# A nanobody against the molybdopterin synthase sulfur carrier subunit

Our target is the molybdopterin synthase sulfur carrier subunit from Chloroflexota: MGGIRVLDITVLYFAAYREQSGKTTEKFSLTEASILSDLIDTVLKSHPQIKCSKDRMVAAVNEEYQLHNYPLKNGDMVALIPPVSGGQINQE

Our starting binder is this nanobody: EVQLAESGGGLVEPGGSLRLSCAASGRSISRAIMGWGRQAPGKQRELVATILINGLTDYVDSVKGRFTISRDNAKNTVYLQMNSLKPEDTAVYYCNAELVGRRGTIYHSWGQGTQVTVSS

Predicted starting complex, target first:
């Protein structure tokens, strides 16, 4: 392998994660063959104020919840969605 | 669209046990966060147990140690095992699915509910 292959990933921060990260979106470059777990590690390292253990971080890749072993592809959009923490559930 | 049908409710004495089932159809639950909510008379619905797509669970303090949520993705079914039941557990119990919508929104789908009555 002579060249460097990277994945360009866009993270979308929602609700409390937007406040805790200070960002609505952020771009990351990861090595090829990275999985969702690798991205989440990078996000939590970059934003230590995000209050979520890795195992409980809920992520959607391209508008679907995915397990952390999901292989990422160049250009993937990853939404980080805080869990519902009690209270009213009034969605339509 | 996912549709949810609860069963297993009934009348039980304090200290007793019930197992609720939630059969999902129309869509696989393997990519849904599943849960159980309950609504007692005159109260707002509260989510009491959740299970993530990776199988990790969470509970409100009032049921922790007594209730167990589980999922069987192959059967497209979610369960709530309720032990050591108390009169304050009396409520209509609803199955919940949390999904990502096509516009990137988070939405909840709920079943019709099953009545649990704990009476001395």
């Amino acid at each position: 392998m002579g060249g460097i292959r990277v994945l360009d990933i866009t993270v979308l921060y929602f609700a409390a994660y937007r406040e805790q990260s200070g960002k609505t979106t952020e771009k990351f470059s990861l090595t090829e063959a990275s999985i969702l777990s690798d991205l989440i590690d990078t996000v939590l390292k970059s934003h230590p104020q995000i209050k979520c253990s890795k195992d409980r971080m809920v992520a959607a890749v391209n508008e679907e919840y995915q397990l952390h072993n999901y292989p990422l592809k160049n250009g993937d959009m990853v939404a980080l969605i805080p869990p519902v923490s009690g209270g009213q559930i009034n969605q339509e | 669209e996912v549709q949810l049908a609860e069963s297993g409710g009934g009348l039980v004495e304090p200290g007793g046990s019930l197992r609720l089932s939630c059969a999902a159809s129309g869509r696989s639950i393997s990519r849904a966060i599943m849960g159980w909510g309950r609504q007692a008379p005159g109260k707002q619905r509260e989510l009491v147990a959740t299970i993530l797509i990776n199988g990790l669970t969470d509970y409100v303090d009032s049921v922790k140690g007594r209730f167990t949520i589980s999922r069987d993705n192959a059967k497209n079914t979610v369960y709530l095992q309720m032990n050591s039941l108390k009169p304050e557990d009396t409520a209509v119990y609803y199955c919940n699915a949390e999904l990502v919508g096509r516009r990137g929104t988070i939405y909840h789908s709920w079943g019709q509910g099953t009545q649990v009555t704990v009476s001395s």

The site spans the target's strand residues Phe14, Val58, Ala60, Ala79 and Ile81, a helical patch at Asp55 and Arg56, a loop from Glu63 to Leu67, and the tail from Pro83 onward. The nanobody meets it with its CDR loops and part of its framework. Residues are numbered sequentially along each chain, with no antibody scheme.

All the structures and binding effects we discuss are computed, not measured. Each mutant is built on the incumbent, the best design up to that point, and compared with it.

## The CDR loops around the target's Tyr65

We begin by changing the binder's Arg31 to Ala in CDR1 and His108 to Ile in CDR3. The predicted outcome for engagement of the target is a loss. Ala31 still touches the target's Glu64, but without a positive charge to complement it. Position 108 moves from the target's Ile89 to Val84, and the whole pose shifts. CDR3 picks up contacts with the target's Ala60 and Glu63, evidently not enough to compensate.

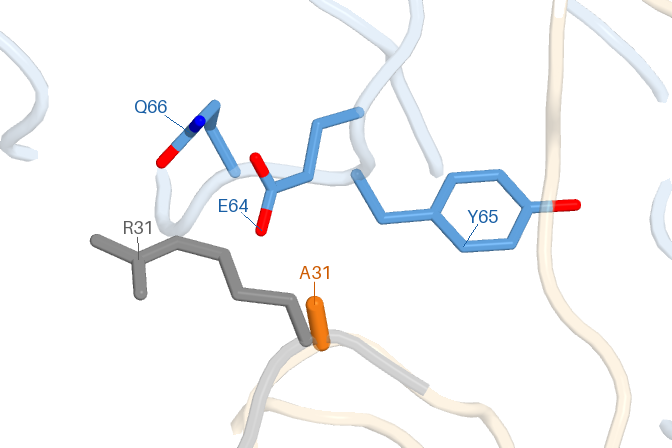
Arg31 to Ala near Glu64, Tyr65 and Gln66, with the old side chain in gray, the new one in orange and target residues in blue. Each close-up shows one of several predicted models, with close polar atoms joined by dashes; only those that persist from model to model count as bonds in the text.

With Asp58 to His in CDR2 and Val100 to Asn in CDR3, predicted binding is far weaker than for the incumbent. Asp58 only grazes the target's Arg56, while Val100 rests against its Glu63 and Tyr65. A polar amide may be a poor substitute beside that aromatic ring, but this mutant cannot be placed reliably, so we have no new contacts to judge by.

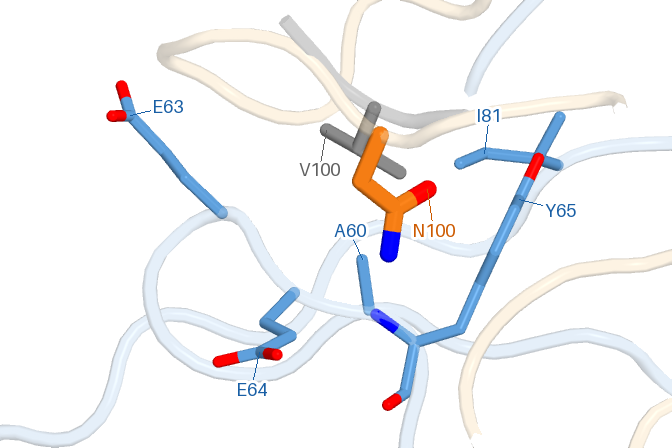
Val100 to Asn, laid onto the incumbent's pose, with the target's Ala60, Glu63, Tyr65 and Ile81.

Now take Ile53 to Val in CDR2 and Ile106 to Leu in CDR3. Predicted affinity drops sharply, and again the binding geometry is uncertain. In the incumbent, Ile53 lies along the target's Tyr65, Gln66 and Leu67, and Ile106 meets its Ile81. Both mutations preserve hydrophobicity, so reach or shape may be the problem.

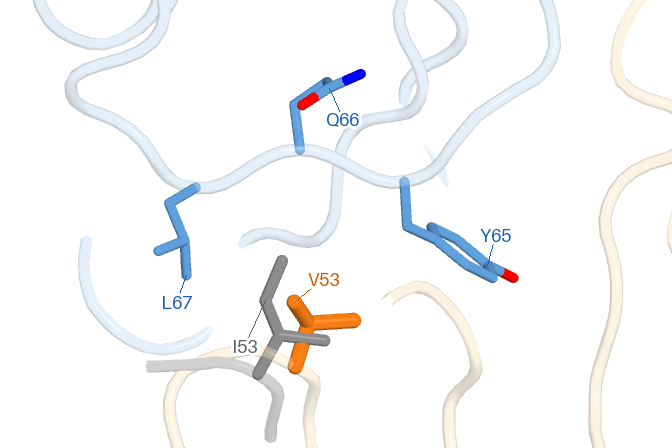
Ile53 to Val beside the target's Tyr65, Gln66 and Leu67.

Next come Glu98 to Gln and Thr105 to Arg, both in CDR3. The computed outcome is an improvement. Glu98 hydrogen bonds to the target's Tyr65, whereas Gln98 sits against Val84 and bonds to its backbone. An amide can donate a hydrogen bond, which a carboxylate cannot, and it is cheaper to bury. Elsewhere, the binder's Arg45 forms a backbone hydrogen bond with the target's Ile89, Thr50 meets Ser85, and Val100 reaches Ala60.

Position 105 has no lasting contact before or after, so Gln98 is the likelier contributor, though neither mutation is tested alone. We carry both forward.

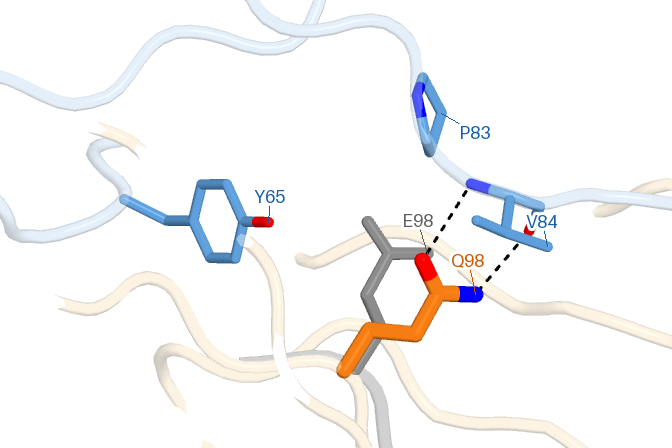
Glu98 to Gln among the target's Tyr65, Pro83 and Val84.

With Ile53 to Leu alone in CDR2, modelled binding is stronger than for the incumbent. Leucine keeps the target's Tyr65 and Gln66 but lets go of Leu67, and the binder's Thr50 leaves Ser85. Those contacts do not explain the gain; perhaps moving the branch away from the backbone gives an easier fit. Leu53 joins the incumbent.

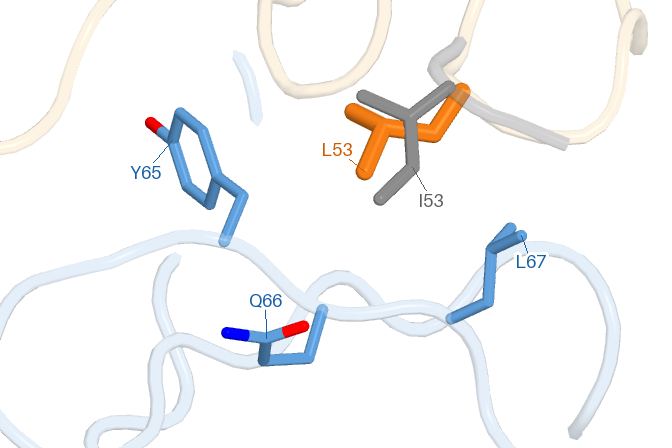
Ile53 to Leu alongside the target's Tyr65, Gln66 and Leu67.

## The tip of CDR3 and the target's strands

At the tip of CDR3, we change Arg102 to Ser and Gly104 to Asn. Predicted affinity goes up. Position 102 only brushes the target's Glu63 in either form. Gly104 hardly reaches the target's Phe14 and Ile81, but Asn104 settles against Phe14 and Ala79, plausibly filling space that glycine leaves empty. The binder's Thr50 also returns to Ser85. The pair shares the credit, and both mutations stay.

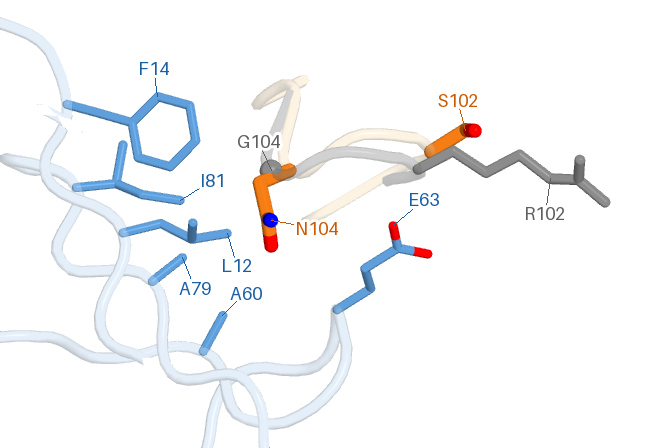
Gly104 to Asn and Arg102 to Ser, with the target's Phe14, Glu63, Ala79 and Ile81.

What about Ser102 to Gly, in the same loop? The predicted outcome is essentially no change. Both residues merely skim the target's Glu63, which suggests that the serine side chain contributes little. The incumbent keeps Ser102.

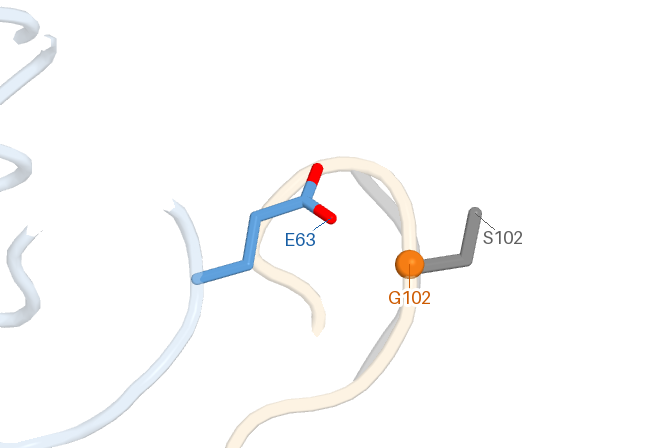
Ser102 to Gly near the target's Glu63.

With Asn104 to Phe and His108 to Thr, both in CDR3, binding is expected to be weaker. The phenyl ring keeps the target's Phe14 and Ala79 and adds Leu12, Ala60, Glu63 and Met77, a largely hydrophobic surface that looks suitable. But His108, which in this incumbent leans on the target's Val84, gives way to a threonine with no stable partner, and the framework's Glu46 loses the target's Gly87. The cost could lie with the bulky ring, the looser tail or both, and we keep neither mutation.

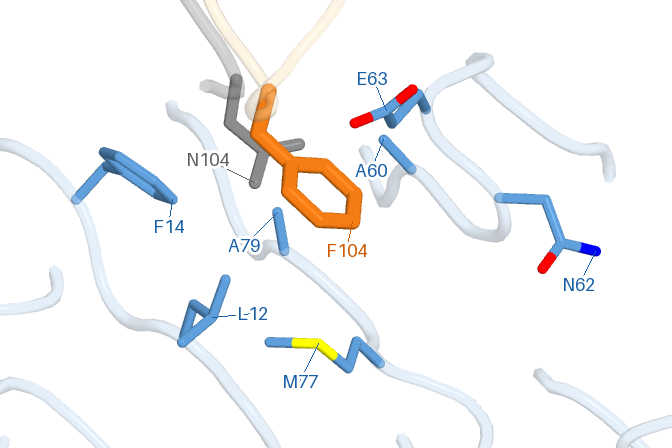
Asn104 to Phe among the target's Leu12, Phe14, Ala60, Glu63, Met77 and Ala79.

Staying in CDR3, we take Val100 to Glu and Asn104 to Trp. Predicted affinity falls steeply. Glu100 retains valine's target partners, Ala60, Glu63 and Tyr65, and adds Ile81. That puts a negative charge among nonpolar groups and beside another acid, which is probably costly. Trp104 spreads beyond the target's Phe14 and Ala79 to Leu12, Asn62, Glu63 and Met77. Notice that touching more of the target does not guarantee a better prediction.

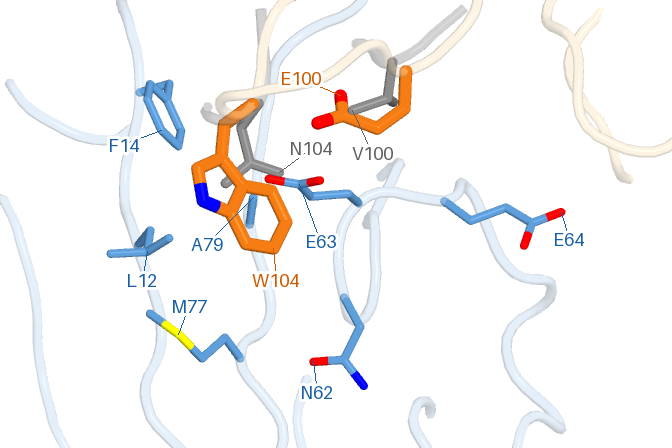
Asn104 to Trp and Val100 to Glu, with the target's Leu12, Phe14, Glu63, Met77 and Ala79.

Next we pair Leu53 to Phe in CDR2 with Asn104 to Gly in CDR3. The computed outcome is a large loss. Leu53 by now touches the target's Leu67 as well as Tyr65 and Gln66. Phenylalanine keeps these and reaches Val58, but the binder's Arg31 loses a hydrogen bond to Gln66, possibly through crowding. Meanwhile, Gly104 gives up the close fit against the target's Phe14 and Ala79.

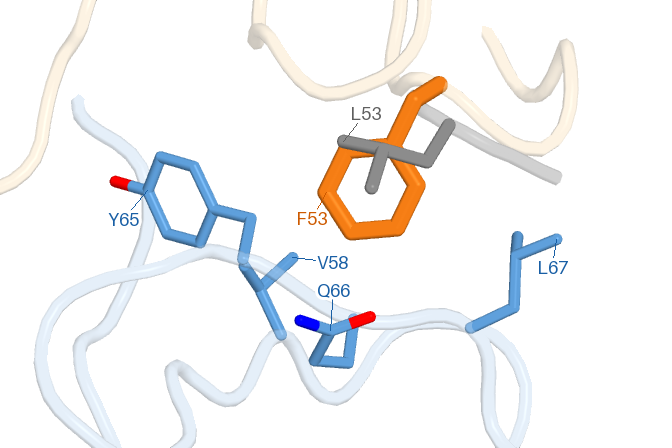
Leu53 to Phe with the target's Val58, Tyr65, Gln66 and Leu67.

With Ile33 to Leu in CDR1 and Asn104 to Asp in CDR3, modelled binding is weaker than for the incumbent. Leu33 touches the same target residues as isoleucine: Val58, Tyr65 and Pro83. Asp104 likewise preserves Phe14 and Ala79, but brings its charge close to the target's Glu63. Repulsion is a natural explanation, although Leu33 may contribute.

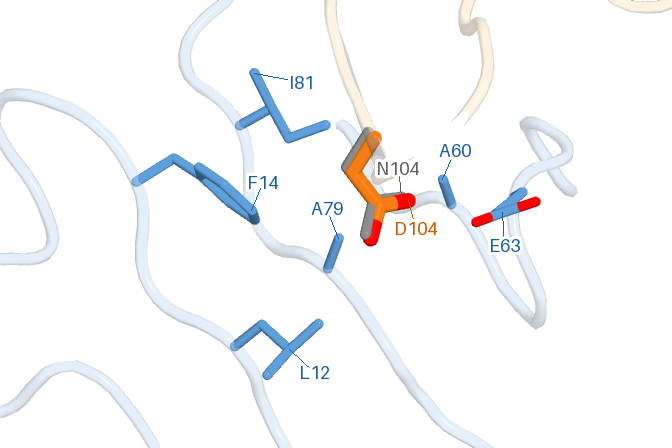
Asn104 to Asp near the target's Phe14, Glu63 and Ala79.

Now consider Asp58 to Ser in CDR2 and Asn104 to Thr in CDR3. Predicted affinity goes down. The incumbent's Asp58 hydrogen bonds to the target's Ser85, while serine only brushes Arg56. Thr104 keeps the target's Phe14 and forms a backbone hydrogen bond to Glu63, but loses Ala79. The loosening spreads: the binder's Thr50 leaves Ser85, Gln98 loses its bond to Val84, and Val100 leaves Ala60.

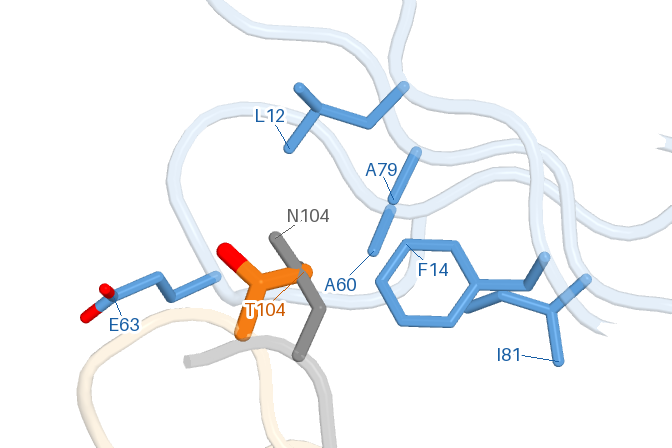
Asn104 to Thr near the target's Phe14, Ala60, Glu63 and Ala79.

We then combine Asn104 to Gly with Ile106 to Leu in CDR3. The predicted outcome is a loss. Glycine again has only glancing contact with the target's strands. Ile106 in this incumbent spans the target's Tyr65 and Ile81, whereas leucine holds only Ile81, and the binder's Leu53 slips off Leu67. Both mutations give up contact, so either could be responsible.

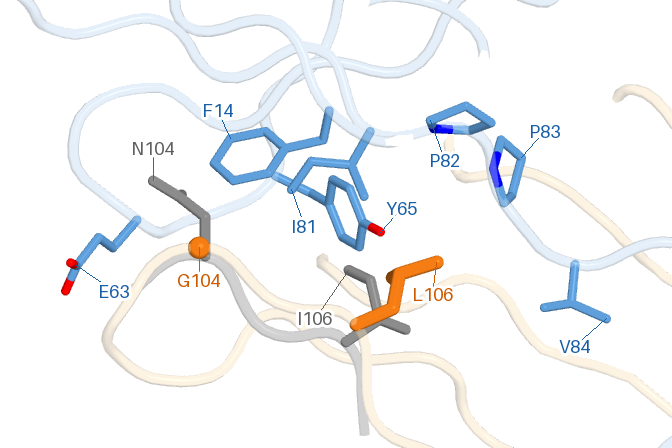
Asn104 to Gly and Ile106 to Leu, with the target's Phe14, Glu63, Tyr65 and Ile81.

With Ile106 to Tyr alone in CDR3, binding is expected to be weaker. Tyrosine keeps the target's Ile81 but trades Tyr65 for Phe14, and the binder's Glu46 loses Gly87. Like leucine, it fails to bridge Tyr65 and Ile81, which suggests that isoleucine's particular shape matters here.

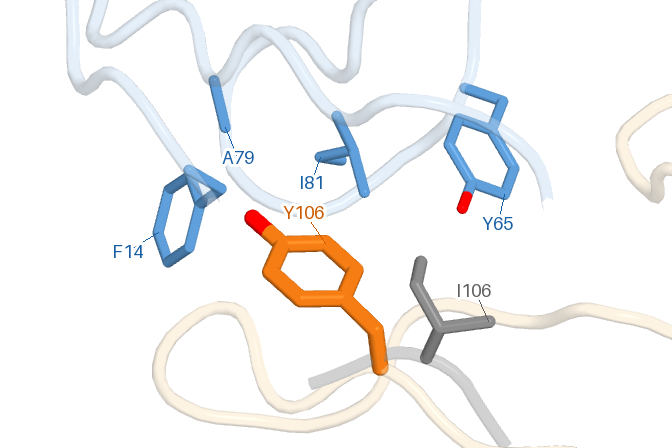
Ile106 to Tyr among the target's Phe14, Tyr65, Ala79 and Ile81.

## CDR2, the target's Arg56 and its tail

In CDR2, we change Leu53 to Asp and Asp58 to Glu. Predicted affinity goes down a long way. Asp53 holds only the target's Leu67, abandoning Tyr65 and Gln66, and the binder's Arg31 comes off Glu64. Glu58 forms a salt bridge with the target's Arg56 and still touches Ser85, though without the hydrogen bond. The new bridge does not rescue the pair, probably because a short, charged side chain cannot replace leucine against Tyr65.

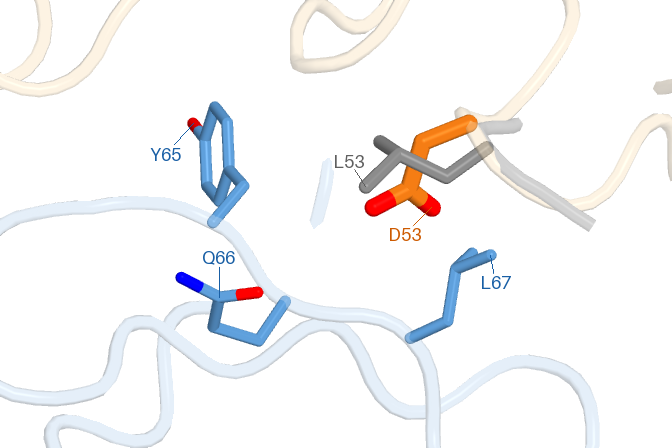
Leu53 to Asp beside the target's Tyr65, Gln66 and Leu67.

Next are Asp58 to Ser in CDR2 and Gly101 to Arg in CDR3. The computed outcome is no real change, and the incumbent stands. Ser58 loses the hydrogen bond to the target's Ser85, and the binder's Glu46 leaves Gly87. Arg101, like glycine, scarcely reaches the target's Glu63. Unless arginine is compensating, the Ser85 bond is dispensable, which would point to Thr104 as the main cost in the earlier Ser58 mutant.

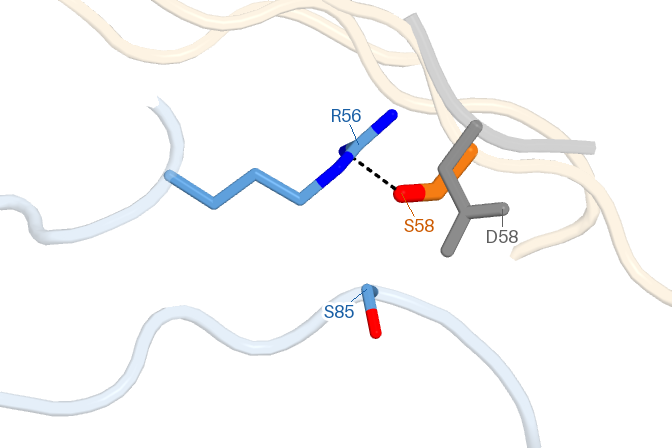
Asp58 to Ser with the target's Arg56 and Ser85.

With Leu52 to Trp and Leu56 to Trp in CDR2, modelled binding is much weaker. Leu52 lies against the target's Arg56 and Val58; tryptophan keeps Val58 but exchanges Arg56 for Pro83. Trp56 keeps the target's Arg56 and loses Asp55. Neighbouring hydrogen bonds also disappear, from the binder's Asn54 to the Asp55 backbone and from the Thr57 backbone to Arg56. The big rings seem to push this loop out of position.

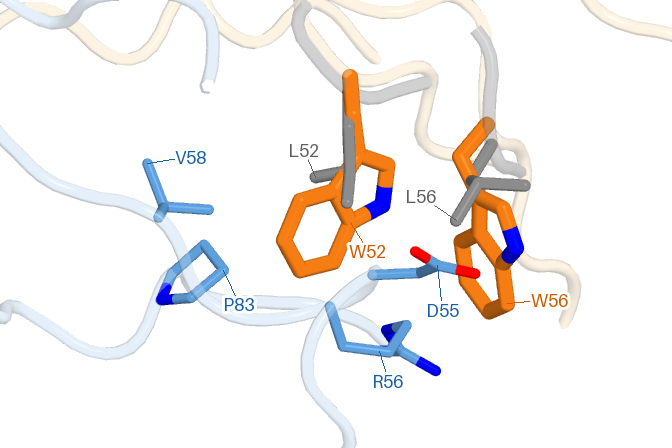
Leu52 to Trp and Leu56 to Trp, with the target's Asp55, Arg56, Val58 and Pro83.

Take Leu52 to Pro in CDR2 with Gln98 to Glu in CDR3. Predicted affinity declines. Proline holds neither Arg56 nor Val58 on the target, although the binder's Leu56 gains a backbone hydrogen bond to Arg56. Glu98 leaves the target's Val84 and returns to its hydrogen bond with Tyr65, while the binder's Thr50 loses Ser85. This fits the earlier case for glutamine, but proline may account for the decline too.

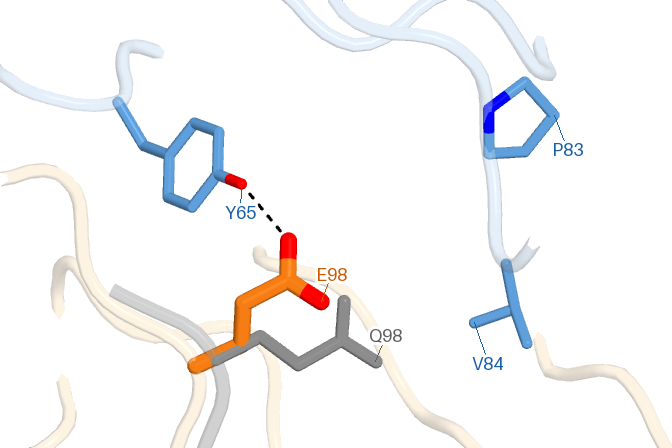
Gln98 to Glu among the target's Tyr65, Pro83 and Val84.

## The whole interface

The best design overall carries Ile53 to Leu, Glu98 to Gln, Arg102 to Ser, Gly104 to Asn and Thr105 to Arg. It is predicted to bind far better than the starting nanobody, with a confidently modelled interface.

Here is its sequence: EVQLAESGGGLVEPGGSLRLSCAASGRSISRAIMGWGRQAPGKQRELVATILLNGLTDYVDSVKGRFTISRDNAKNTVYLQMNSLKPEDTAVYYCNAQLVGSRNRIYHSWGQGTQVTVSS

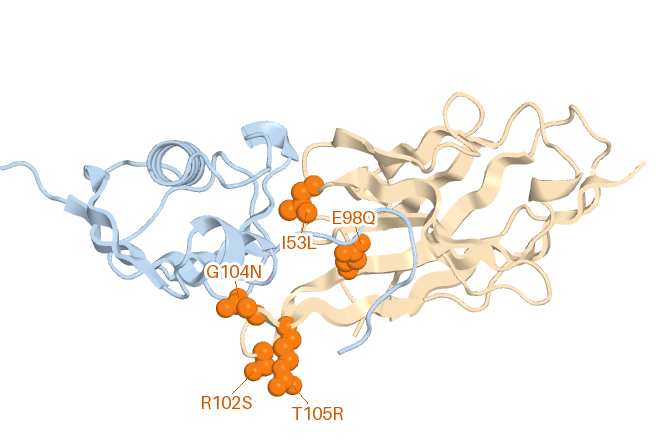
The final complex, with the target in pale blue, the binder in pale orange and the side chains that differ from the start as orange spheres.

So what does this target want? The predictions favor medium-sized aliphatic side chains around its Tyr65: the binder's Ile33, Leu53, Val100 and Ile106, with Ile106 also reaching Ile81. Single mutations support leucine over isoleucine at 53 and isoleucine over tyrosine at 106. The other preferences are inferred from pairs.

They favor neutral amides at binder positions 98 and 104, with glutamine bonding to the target's Val84 backbone and asparagine resting on Phe14 and Ala79. They also favor keeping Leu52 and Leu56 against the target's Arg56, with the adjoining hydrogen bonds intact, Arg31 beside Glu64 and Gln66, and His108 against Val84. Binder positions 101 and 102 look more forgiving, and 58 may accept serine.

What the predictions suggest avoiding is negative charge at binder positions 53, 98, 100 and 104, aromatic bulk at 52, 53, 56, 104 and 106, and replacements that surrender contact, such as proline at 52 or glycine at 104.